# Reading a minibinder's interface with a C2 domain protein

The target, a C2 domain-containing protein from Hologalegina: MEARDKPKTLELTVLSAQDIHVNGEPVTTNVFVVVRAESATSHTTPLSTAVNGVHSWNEKFRVELSTYARSVSFEVKYQTASGVRDIGVARIAVSDFLGGSVPETSLQVLSYGLRDWNGLRCGVVNFSVRVVLEEETESGEHVVADGVVTGIPCWWNRGSDGGSV

The starting design, a 69-residue minibinder: SVTFTDPNFTINIFRDDDGEIQAQGIINDDDDDDQRRIVIFELPDGSLMIAFFDKDGNLIAPARIRIPQ

Predicted complex (target, then binder):
């Protein structure tokens, strides 16, 4: 029952989801995500249509995280002619991205499995999160970045030619 | 922008219109497994430190890159 010192604002981006299905059948159109941090306030992405099995939103939200909130949920749903239908939920413990040795202002990219109401895997959701620093109060000593990376950084390849095209 | 691709993920890292670092992509995994995490932070000289963590929290492959404005 450990509360944070004060509420935090998260910059949370719903990136993408893959393998979204209901009863073994892919759901390829009109999929969206509702984000909540144990609050009545929610944040909702636009509708998506899958491309090569992937739903992409890249939708950024500012999510208020109260001092007692312990999780963030991603409810994945789809729109039909008869209304909104549920697909599944991912619930992420706040301790998975806060409170470790990683600086709070770093950008973290995470992936979680979605579960339907029967507890069965129904997809994967990907998101990024960063804590927004609201006040720039002058601090005398601030030793940052210790514990984020323990190894010597290396210039890994950039993955592809996409960086300059 | 810079794209990192390996068997477990494809992540594109870029600066948005406000100059803040953002990411897009997916994390692919064949196992019925735990979360994966990628940590990205900007160094004072404008370069980025990227840390890849496995499901057990072990640092796998740190990298340092620069993404132009």
């Amino acid at each position: 029952m450990e509360a944070r010192d004060k509420p935090k604002t998260l910059e949370l981006t719903v990136l993408s989801a893959q393998d979204i299905h209901v009863n073994g059948e892919p759901v390829t159109t009109n999929v969206f995500v509702v984000v909540r941090a144990e609050s009545a306030t929610s944040h909702t992405t636009p509708l998506s249509t899958a491309v090569n099995g992937v739903h992409s939103w890249n939708e950024k939200f500012r999510v208020e995280l109260s001092t007692y909130a312990r999780s963030v949920s991603f409810e994945v749903k789809y729109q039909t002619a008869s209304g909104v239908r549920d697909i599944g939920v991912a619930r992420i413990a706040v301790s998975d991205f806060l409170g470790g040795s990683v600086p709070e202002t770093s950008l973290q990219v995470l992936s979680y499995g979605l579960r339907d109401w029967n507890g069965l895997r129904c997809g994967v959701v990907n998101f990024s999160v960063r804590v927004v620093l609201e006040e720039e109060t002058e601090s005398g000593e601030h030793v940052v970045a210790d514990g984020v990376v323990t190894g010597i950084p290396c210039w890994w390849n950039r993955g592809s030619d996409g960086g300059s095209v | 922008s810079v794209t990192f691709t390996d068997p477990n993920f494809t992540i594109n890292i870029f600066r948005d219109d406000d100059g803040e670092i953002q990411a897009q992509g997916i994390i692919n995994d064949d196992d019925d497994d735990d979360q994966r995490r990628i940590v990205i932070f900007e160094l004072p000289d404008g370069s980025l430190m990227i840390a890849f963590f496995d499901k057990d929290g072990n640092l796998i492959a740190p990298a340092r890159i620069r993404i132009p404005q």

The binder begins with its third and fourth strands against the target. The fourth pairs backbone to backbone with target Leu107, Val109 and Ser111, while the third reaches target Ser16, Gln18, Val54, Asn58 and Arg130. Target Trp156 lies in a loop that also meets the binder.

Every structure and every change in binding described here is computed, and none has been checked by measurement. Each mutant is built from and compared with the parent sequence, meaning the best design so far. Swaps always name binder residues.

## Mutant 1

Q: Binder Ile26, in the third strand, rests on target Val54, and binder Gln35, in the fourth, on target Tyr112. Is predicted binding increased, decreased or unchanged by I26V with Q35H?

A: Increased, and both swaps enter the parent sequence. The pose shifts, and Val26 meets target Gln18 as well as Val54, while His35 has no steady partner. The smaller valine may let its strand settle better, but neither swap is tested alone.

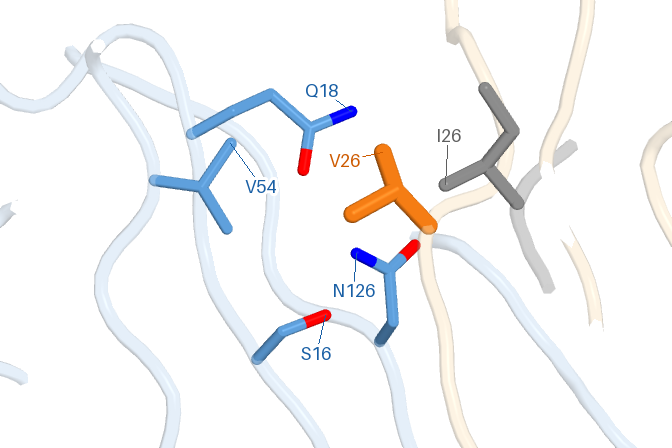
I26V near target Ser16, Gln18, Val54 and Asn126, with the old side chain gray, the new one orange and target residues blue. The close-ups each come from a single predicted structure, whose polar contacts are dashed; the text counts only contacts that most of the models share.

## Mutant 2

Q: Binder Ile27 makes backbone hydrogen bonds to target Gln18, Ser111 and Asn126 and lies against Val109 and Ser111. Binder Ile38 pairs its backbone with target Val109. Is the I27D, I38S mutant predicted to hold on more tightly?

A: Seemingly not; its grip loosens, and the swaps are dropped. Asp27 only grazes target Gln18 and Val54, though Ser38 keeps the backbone pairing. The pose shifts, trading contacts at binder Gln24 and Val26 for others at Ile11 and Asn28. Replacing greasy, strand-favoring isoleucines with polar residues plausibly weakens the seam.

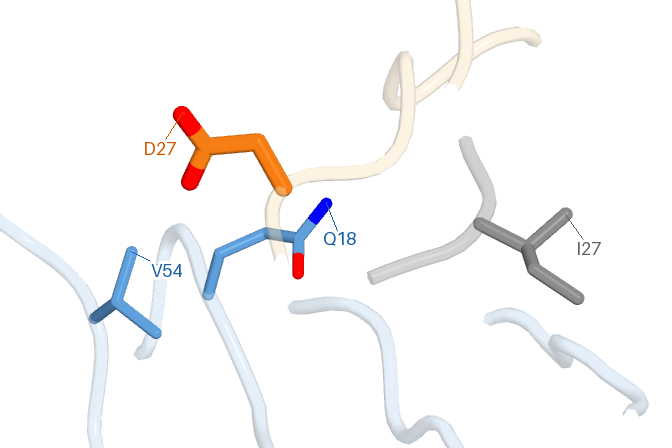
I27D near target Gln18 and Val54, with the old binder laid onto the new pose.

## Mutant 3

Q: Binder Ala23, in the third strand, brushes target Leu15, Leu107 and Val109, while binder Leu59, in the sixth, has no steady partner. If the parent sequence acquires A23I and L59F, which way would predicted binding move?

A: Far downward, most likely, so neither is kept. The complex can no longer be modelled reliably. Isoleucine might seem suited to those hydrophobic neighbors, but there may be room only for something small. The phenylalanine could also be responsible.

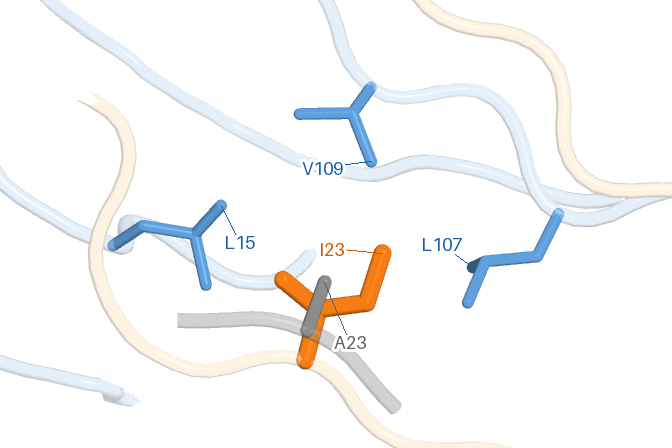
A23I near target Leu15, Leu107 and Val109.

## Mutant 4

Q: Binder Ile21, in the third strand, makes a backbone hydrogen bond to target Arg130. Would I21L tighten or loosen the modelled grip?

A: Loosen it, so isoleucine stays. Leu21 loses that bond and only skims target Leu107, although binder Arg37 gains a bond to the backbone of target Asp96. Isoleucine branches at its beta carbon, which favors an extended strand. Leucine branches farther out and may position the backbone less well.

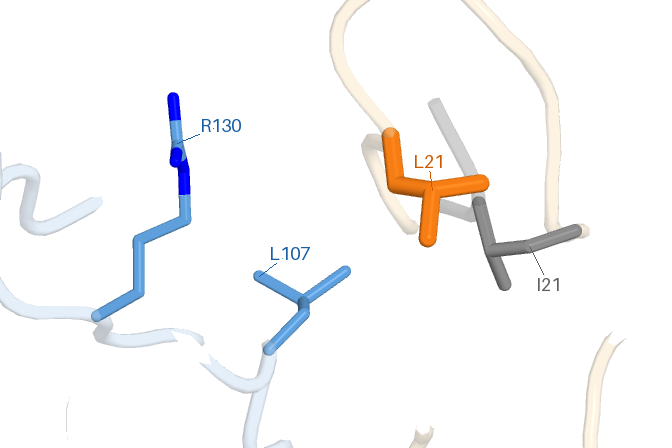
I21L near target Leu107 and Arg130.

## Mutant 5

Q: Binder Arg37, in the fourth strand, hydrogen-bonds to target Gln108 and leans on Leu110, and binder Ala23 lightly contacts target Leu15, Leu107 and Val109. How would you classify the predicted effect of A23I with R37T on binding?

A: Sharply decreased, with no dependable pose, and both are discarded. Threonine is probably too short to replace arginine's contacts. However, A23I is shared with mutant 3, which makes crowding at position 23 the simplest explanation for both, though an unproven one.

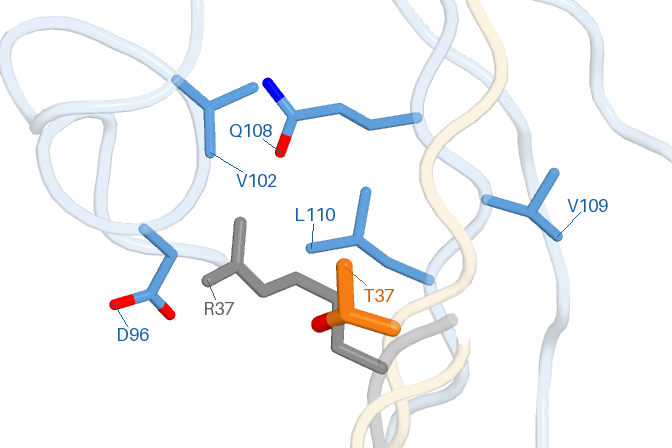
R37T near target Asp96, Gln108 and Leu110.

## Mutant 6

Q: Binder Asp29, in the loop between the third and fourth strands, forms a salt bridge with target Arg121 and touches Val124. Does the D29L mutant hold the target more tightly in the prediction?

A: Seemingly yes, by a large margin, and D29L joins the parent sequence. Leu29 nestles against target Ser111, Tyr112 and Val124. Binder Asp34 also gains backbone pairing with target Gly113, and binder Phe41 reaches target Pro103. Covering this largely hydrophobic patch is probably worth more than the salt bridge, which must compete with water.

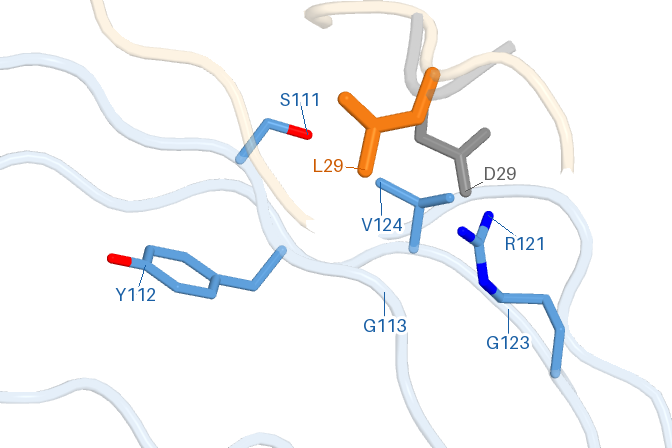
D29L near target Ser111, Tyr112, Arg121 and Val124.

## Mutant 7

Q: Binder Ala51, in the fifth strand, sits against target Trp155 and Trp156, and binder Pro62, in a loop, against target Trp156 and Ser160. Where would A51M with P62W send predicted binding?

A: Probably nowhere; it stays flat, and the parent sequence stands. The pose shifts, Met51 finds no steady partner, and Trp62 only grazes target Ile152. Binder Leu59 also leaves target Trp155. That these losses cost so little suggests this target loop is adaptable.

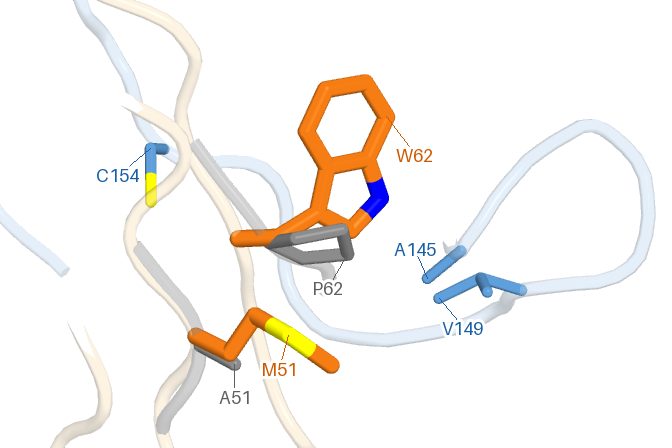
P62W and A51M near target Ala145, Val149 and Cys154, with the old binder laid onto the new pose.

## Mutant 8

Q: Binder Asp33, in a loop, makes a backbone hydrogen bond to target Arg121, while binder Glu42, in the fourth strand, has no lasting contact. Are D33E and E42D expected to tighten or loosen the grip?

A: Neither, likely, and they are not adopted. Glu33 keeps the bond and Asp42 remains unengaged. A shift in pose takes binder Met49 and Leu59 off the target's Trp156 and Trp155. Both swaps preserve charge, which may explain the level result.

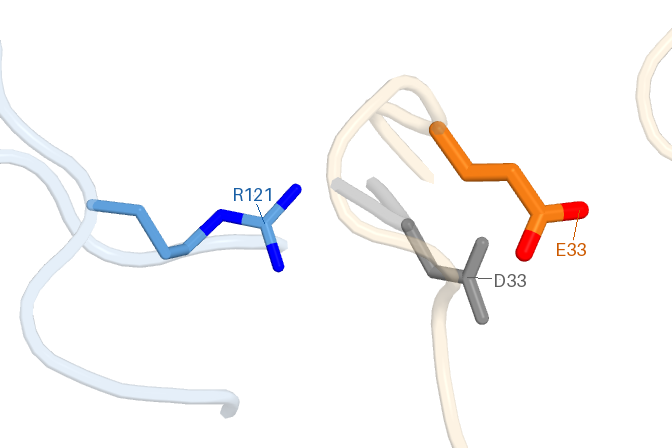
D33E near target Arg121.

## Mutant 9

Q: Binder Glu20, in the third strand, forms a salt bridge with target Arg130, and binder Leu43, in the fourth, brushes target Val149 and Ile152. Do E20I and L43M leave computed binding increased, decreased or unchanged?

A: Unchanged, so neither is carried forward. Ile20 makes only glancing contact with target Arg130, Met43 has no steady partner, and binder Pro62 leaves target Trp156. The salt bridge appears dispensable.

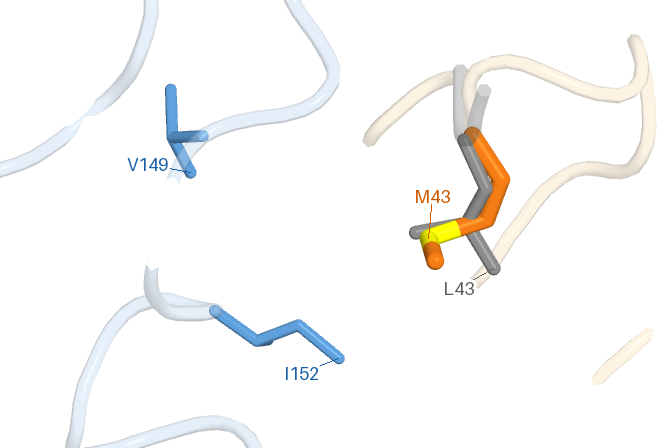
L43M near target Val149 and Ile152.

## Mutant 10

Q: E20R reverses the charge of binder Glu20, the salt-bridge partner of target Arg130. Is this mutant predicted to hold on more tightly?

A: Seemingly not; its grip stays similar, and Glu20 remains. Arg20 bridges to target Glu11 instead, but lies near the positive Lys60, Arg62 and Arg130 of the target. On such a mixed surface, either charge probably meets both attraction and repulsion.

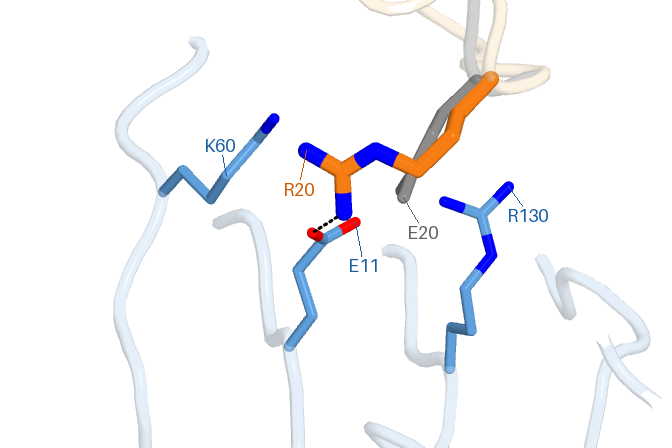
E20R near target Glu11, Lys60 and Arg130.

## Mutant 11

Q: Binder Phe41, in the fourth strand, touches target Pro103, Ser106 and Trp156, and binder Met49, in the fifth, also touches Trp156. If the parent sequence takes on F41E and M49Q, which way would modelled binding move?

A: Probably nowhere, and the swaps are set aside. In a shifted pose, Glu41 retains only target Pro103, while Gln49 still lies on Trp156. Long polar side chains can offer some packing through their carbon stems, which may suffice here.

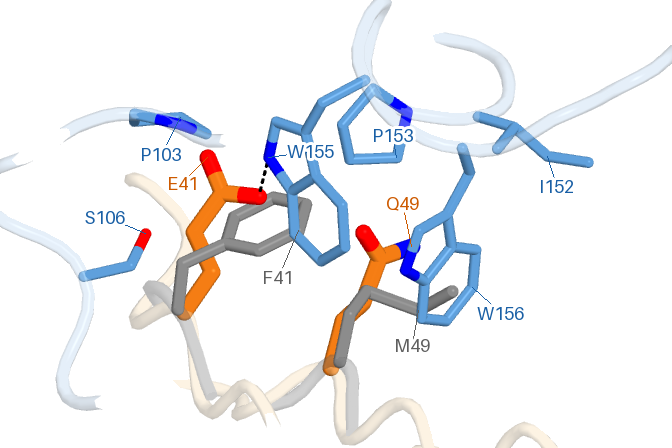
F41E and M49Q near target Pro103, Ser106 and Trp156.

## Mutant 12

Q: Binder Ile38 pairs its backbone with target Val109, and binder Pro62 rests on target Trp156 and Ser160. Would I38K with P62Y tighten or loosen the predicted grip?

A: Loosen it greatly, and both are rejected. No trustworthy pose emerges. Mutant 7 tolerates a large aromatic at position 62, so suspicion falls on lysine, which brings a charge into the paired strand. The swaps are not tested separately, however.

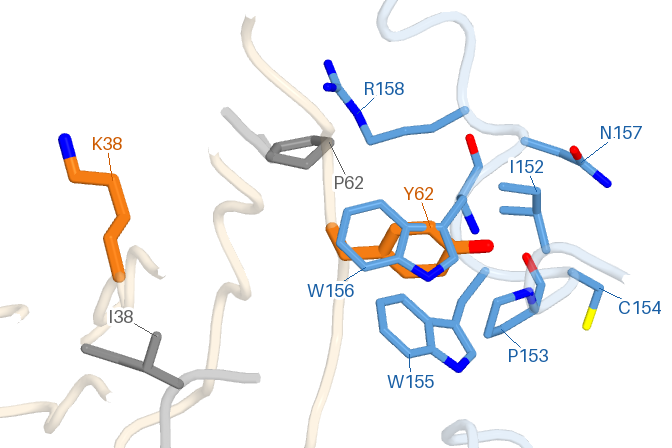
P62Y and I38K near target Trp155, Trp156 and Arg158, with the mutant laid onto the earlier design's pose.

## Mutant 13

Q: Binder Thr5, in the first strand, has no steady target contact, and binder Ile50, in the fifth, just reaches target Trp156. How would you classify predicted binding after T5D and I50V?

A: Increased, and both swaps pass into the parent sequence. Neither Asp5 nor Val50 steadily touches the target, so the contacts do not explain the gain, and neither swap can be singled out.

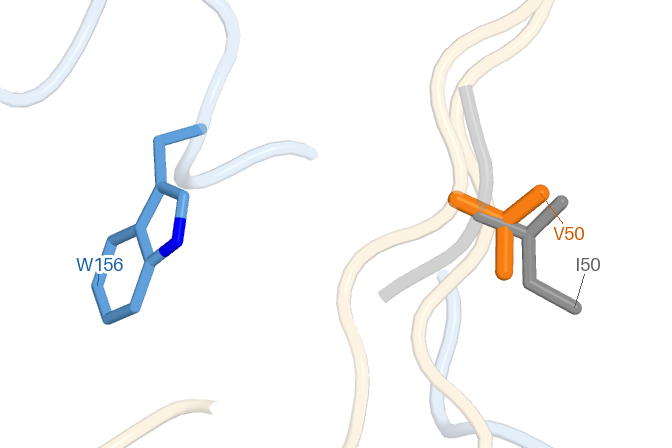
I50V near target Trp156.

## Mutant 14

Q: Binder Asp34, in a loop, pairs its backbone with target Gly113, as binder Ile38 does with target Val109. Is the D34E, I38V mutant expected to hold the target more tightly?

A: Seemingly not; its grip stays similar, and neither swap is retained. Both pairings survive, and Glu34 adds a salt bridge with target Arg115 to no evident benefit. Unlike serine or lysine, valine preserves the branched, hydrophobic character of position 38, which may be why it fits.

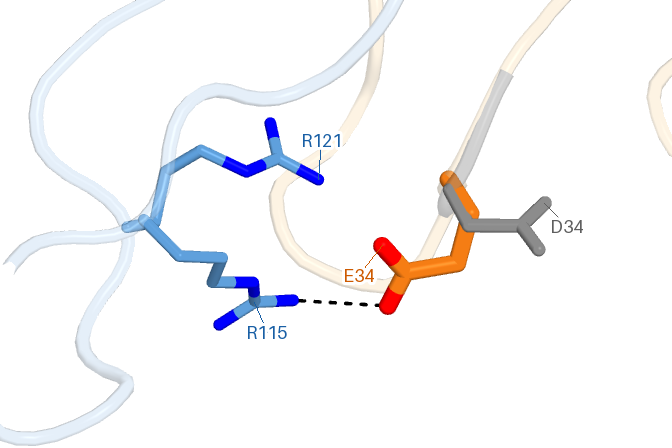
D34E near target Arg115 and Arg121.

## Mutant 15

Q: Binder Gln24, in the third strand, lies against target Asn58, and binder Asp34 pairs with target Gly113. Suppose the parent sequence acquires Q24V and D34E: which direction would predicted binding take?

A: Steeply downward, most likely, and both are dropped. The binder cannot be placed with any certainty. Since mutant 14 tolerates D34E, Q24V is the likelier cause. A short, nonpolar valine may be a poor neighbor for the polar target Asn58.

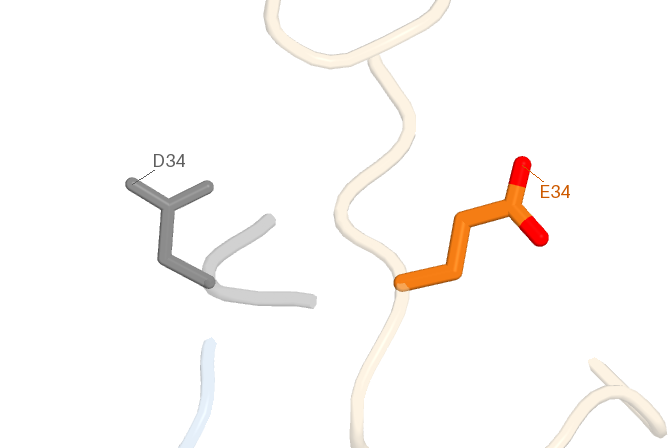
D34E with the mutant laid onto the earlier design's pose, where no target residue is close enough to be drawn.

## Mutant 16

Q: Binder Ile21 has its backbone hydrogen-bonded to target Arg130. Would I21V tighten or loosen the computed grip?

A: Neither, likely, so Ile21 stays. Val21 keeps the bond that leucine loses in mutant 4. Valine and isoleucine are both beta-branched, suggesting that shape matters more here than size.

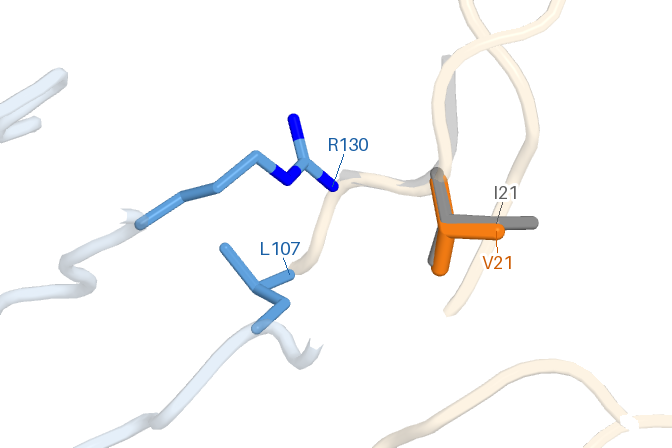
I21V near target Leu107 and Arg130.

## Mutant 17

Q: Binder Gln22, in the third strand, hydrogen-bonds to target Glu11. Is predicted binding increased, decreased or unchanged by Q22E?

A: Unchanged, and the swap is not kept. Glu22 forms salt bridges with target Lys60 and Arg130, but sits near the like-charged Glu11, and binder Asp16 loses its own bridge to Lys60. Gains and losses seem to cancel.

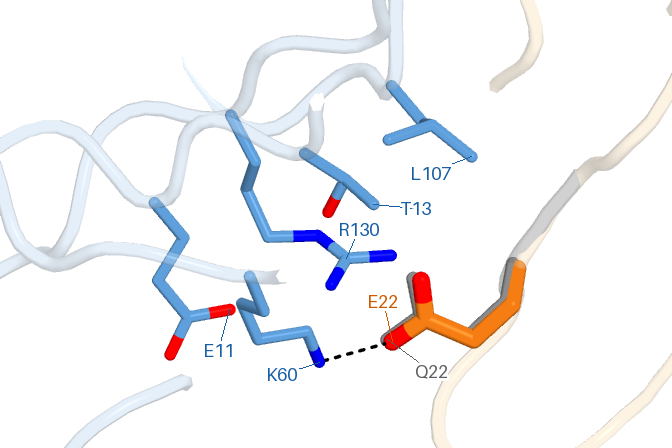
Q22E near target Glu11, Lys60 and Arg130.

## Mutant 18

Q: Binder Asp31, in a loop, makes a backbone hydrogen bond to target Arg121. Does the D31E mutant hold on more tightly as modelled?

A: Seemingly not; its grip stays similar, and Asp31 remains. Glu31 keeps the bond and also lies along target Arg121, while binder Leu29 slips off target Ser111. The extra length appears to trade one modest contact for another.

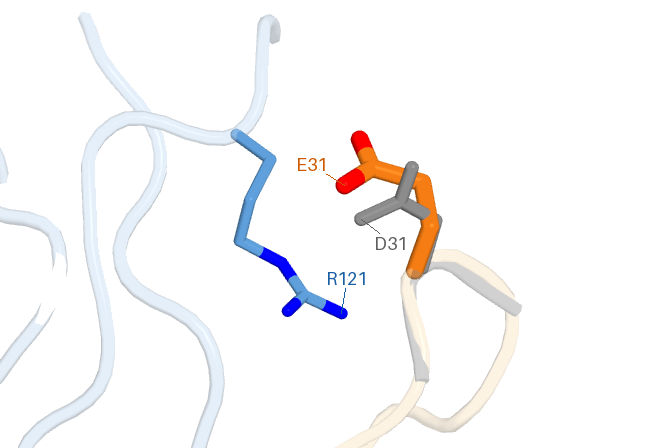
D31E near target Arg121, with the old binder laid onto the new pose.

## Mutant 19

Q: Binder Arg37 hydrogen-bonds to target Gln108 and rests on Leu110. If the parent sequence gains R37K, where would predicted binding go?

A: Probably nowhere, so arginine stays. Lys37 still covers target Leu110 and bonds to the backbone of target Asp96 instead of to Gln108, while binder Leu29 loses target Ser111. Either long, positive side chain seems able to serve.

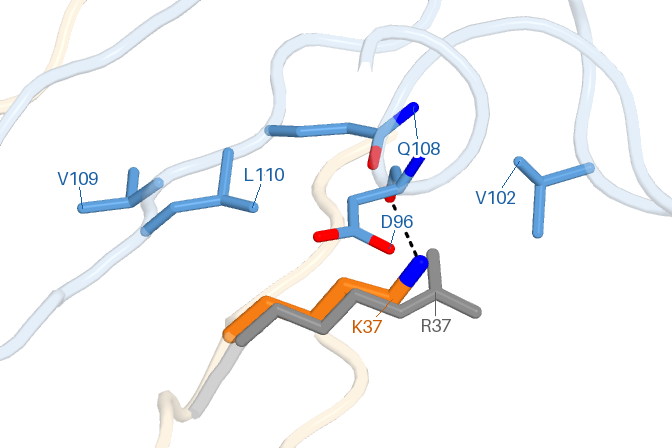
R37K near target Asp96, Gln108 and Leu110.

## What the target wants

The best design is mutant 13, carrying T5D, I26V, D29L, Q35H and I50V: SVTFDDPNFTINIFRDDDGEIQAQGVINLDDDDDHRRIVIFELPDGSLMVAFFDKDGNLIAPARIRIPQ

It is predicted to bind far better than the starting design, and its interface is modelled with confidence.

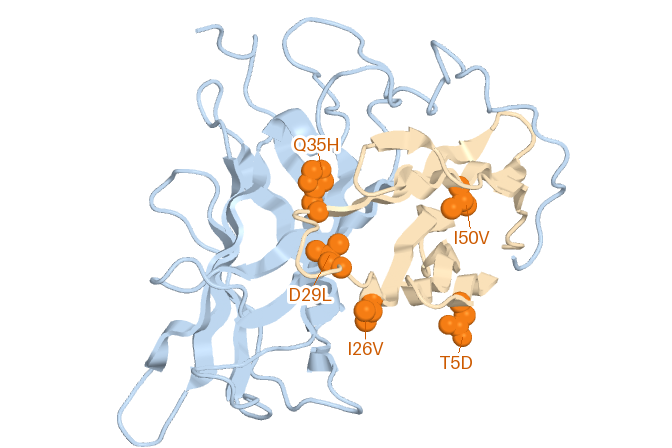
The whole final complex, with the target pale blue, the binder pale orange and side chains that differ from the start as orange spheres.

The predictions favor an intact strand pairing, with binder Arg36, Ile38 and Ile40 running along target Ser111, Val109 and Leu107, extended by binder Asp34 at target Gly113. Their clearest side-chain preference is leucine over aspartate at binder position 29, against target Tyr112 and Val124.

They favor beta-branched hydrophobic residues at binder positions 21 and 38. With less certainty, since the evidence comes from paired swaps, they also favor alanine at 23, glutamine at 24, valine at 26 and isoleucine at 27. Position 37 accepts arginine or lysine over target Leu110.

By the same predictions, avoid leucine at 21, and be wary of bulk at 23, valine at 24 and polar or charged residues at 27 and 38. Rearranging salt bridges near target Lys60, Arg115 and Arg130, or adding bulk near target Trp156, brings no computed gain.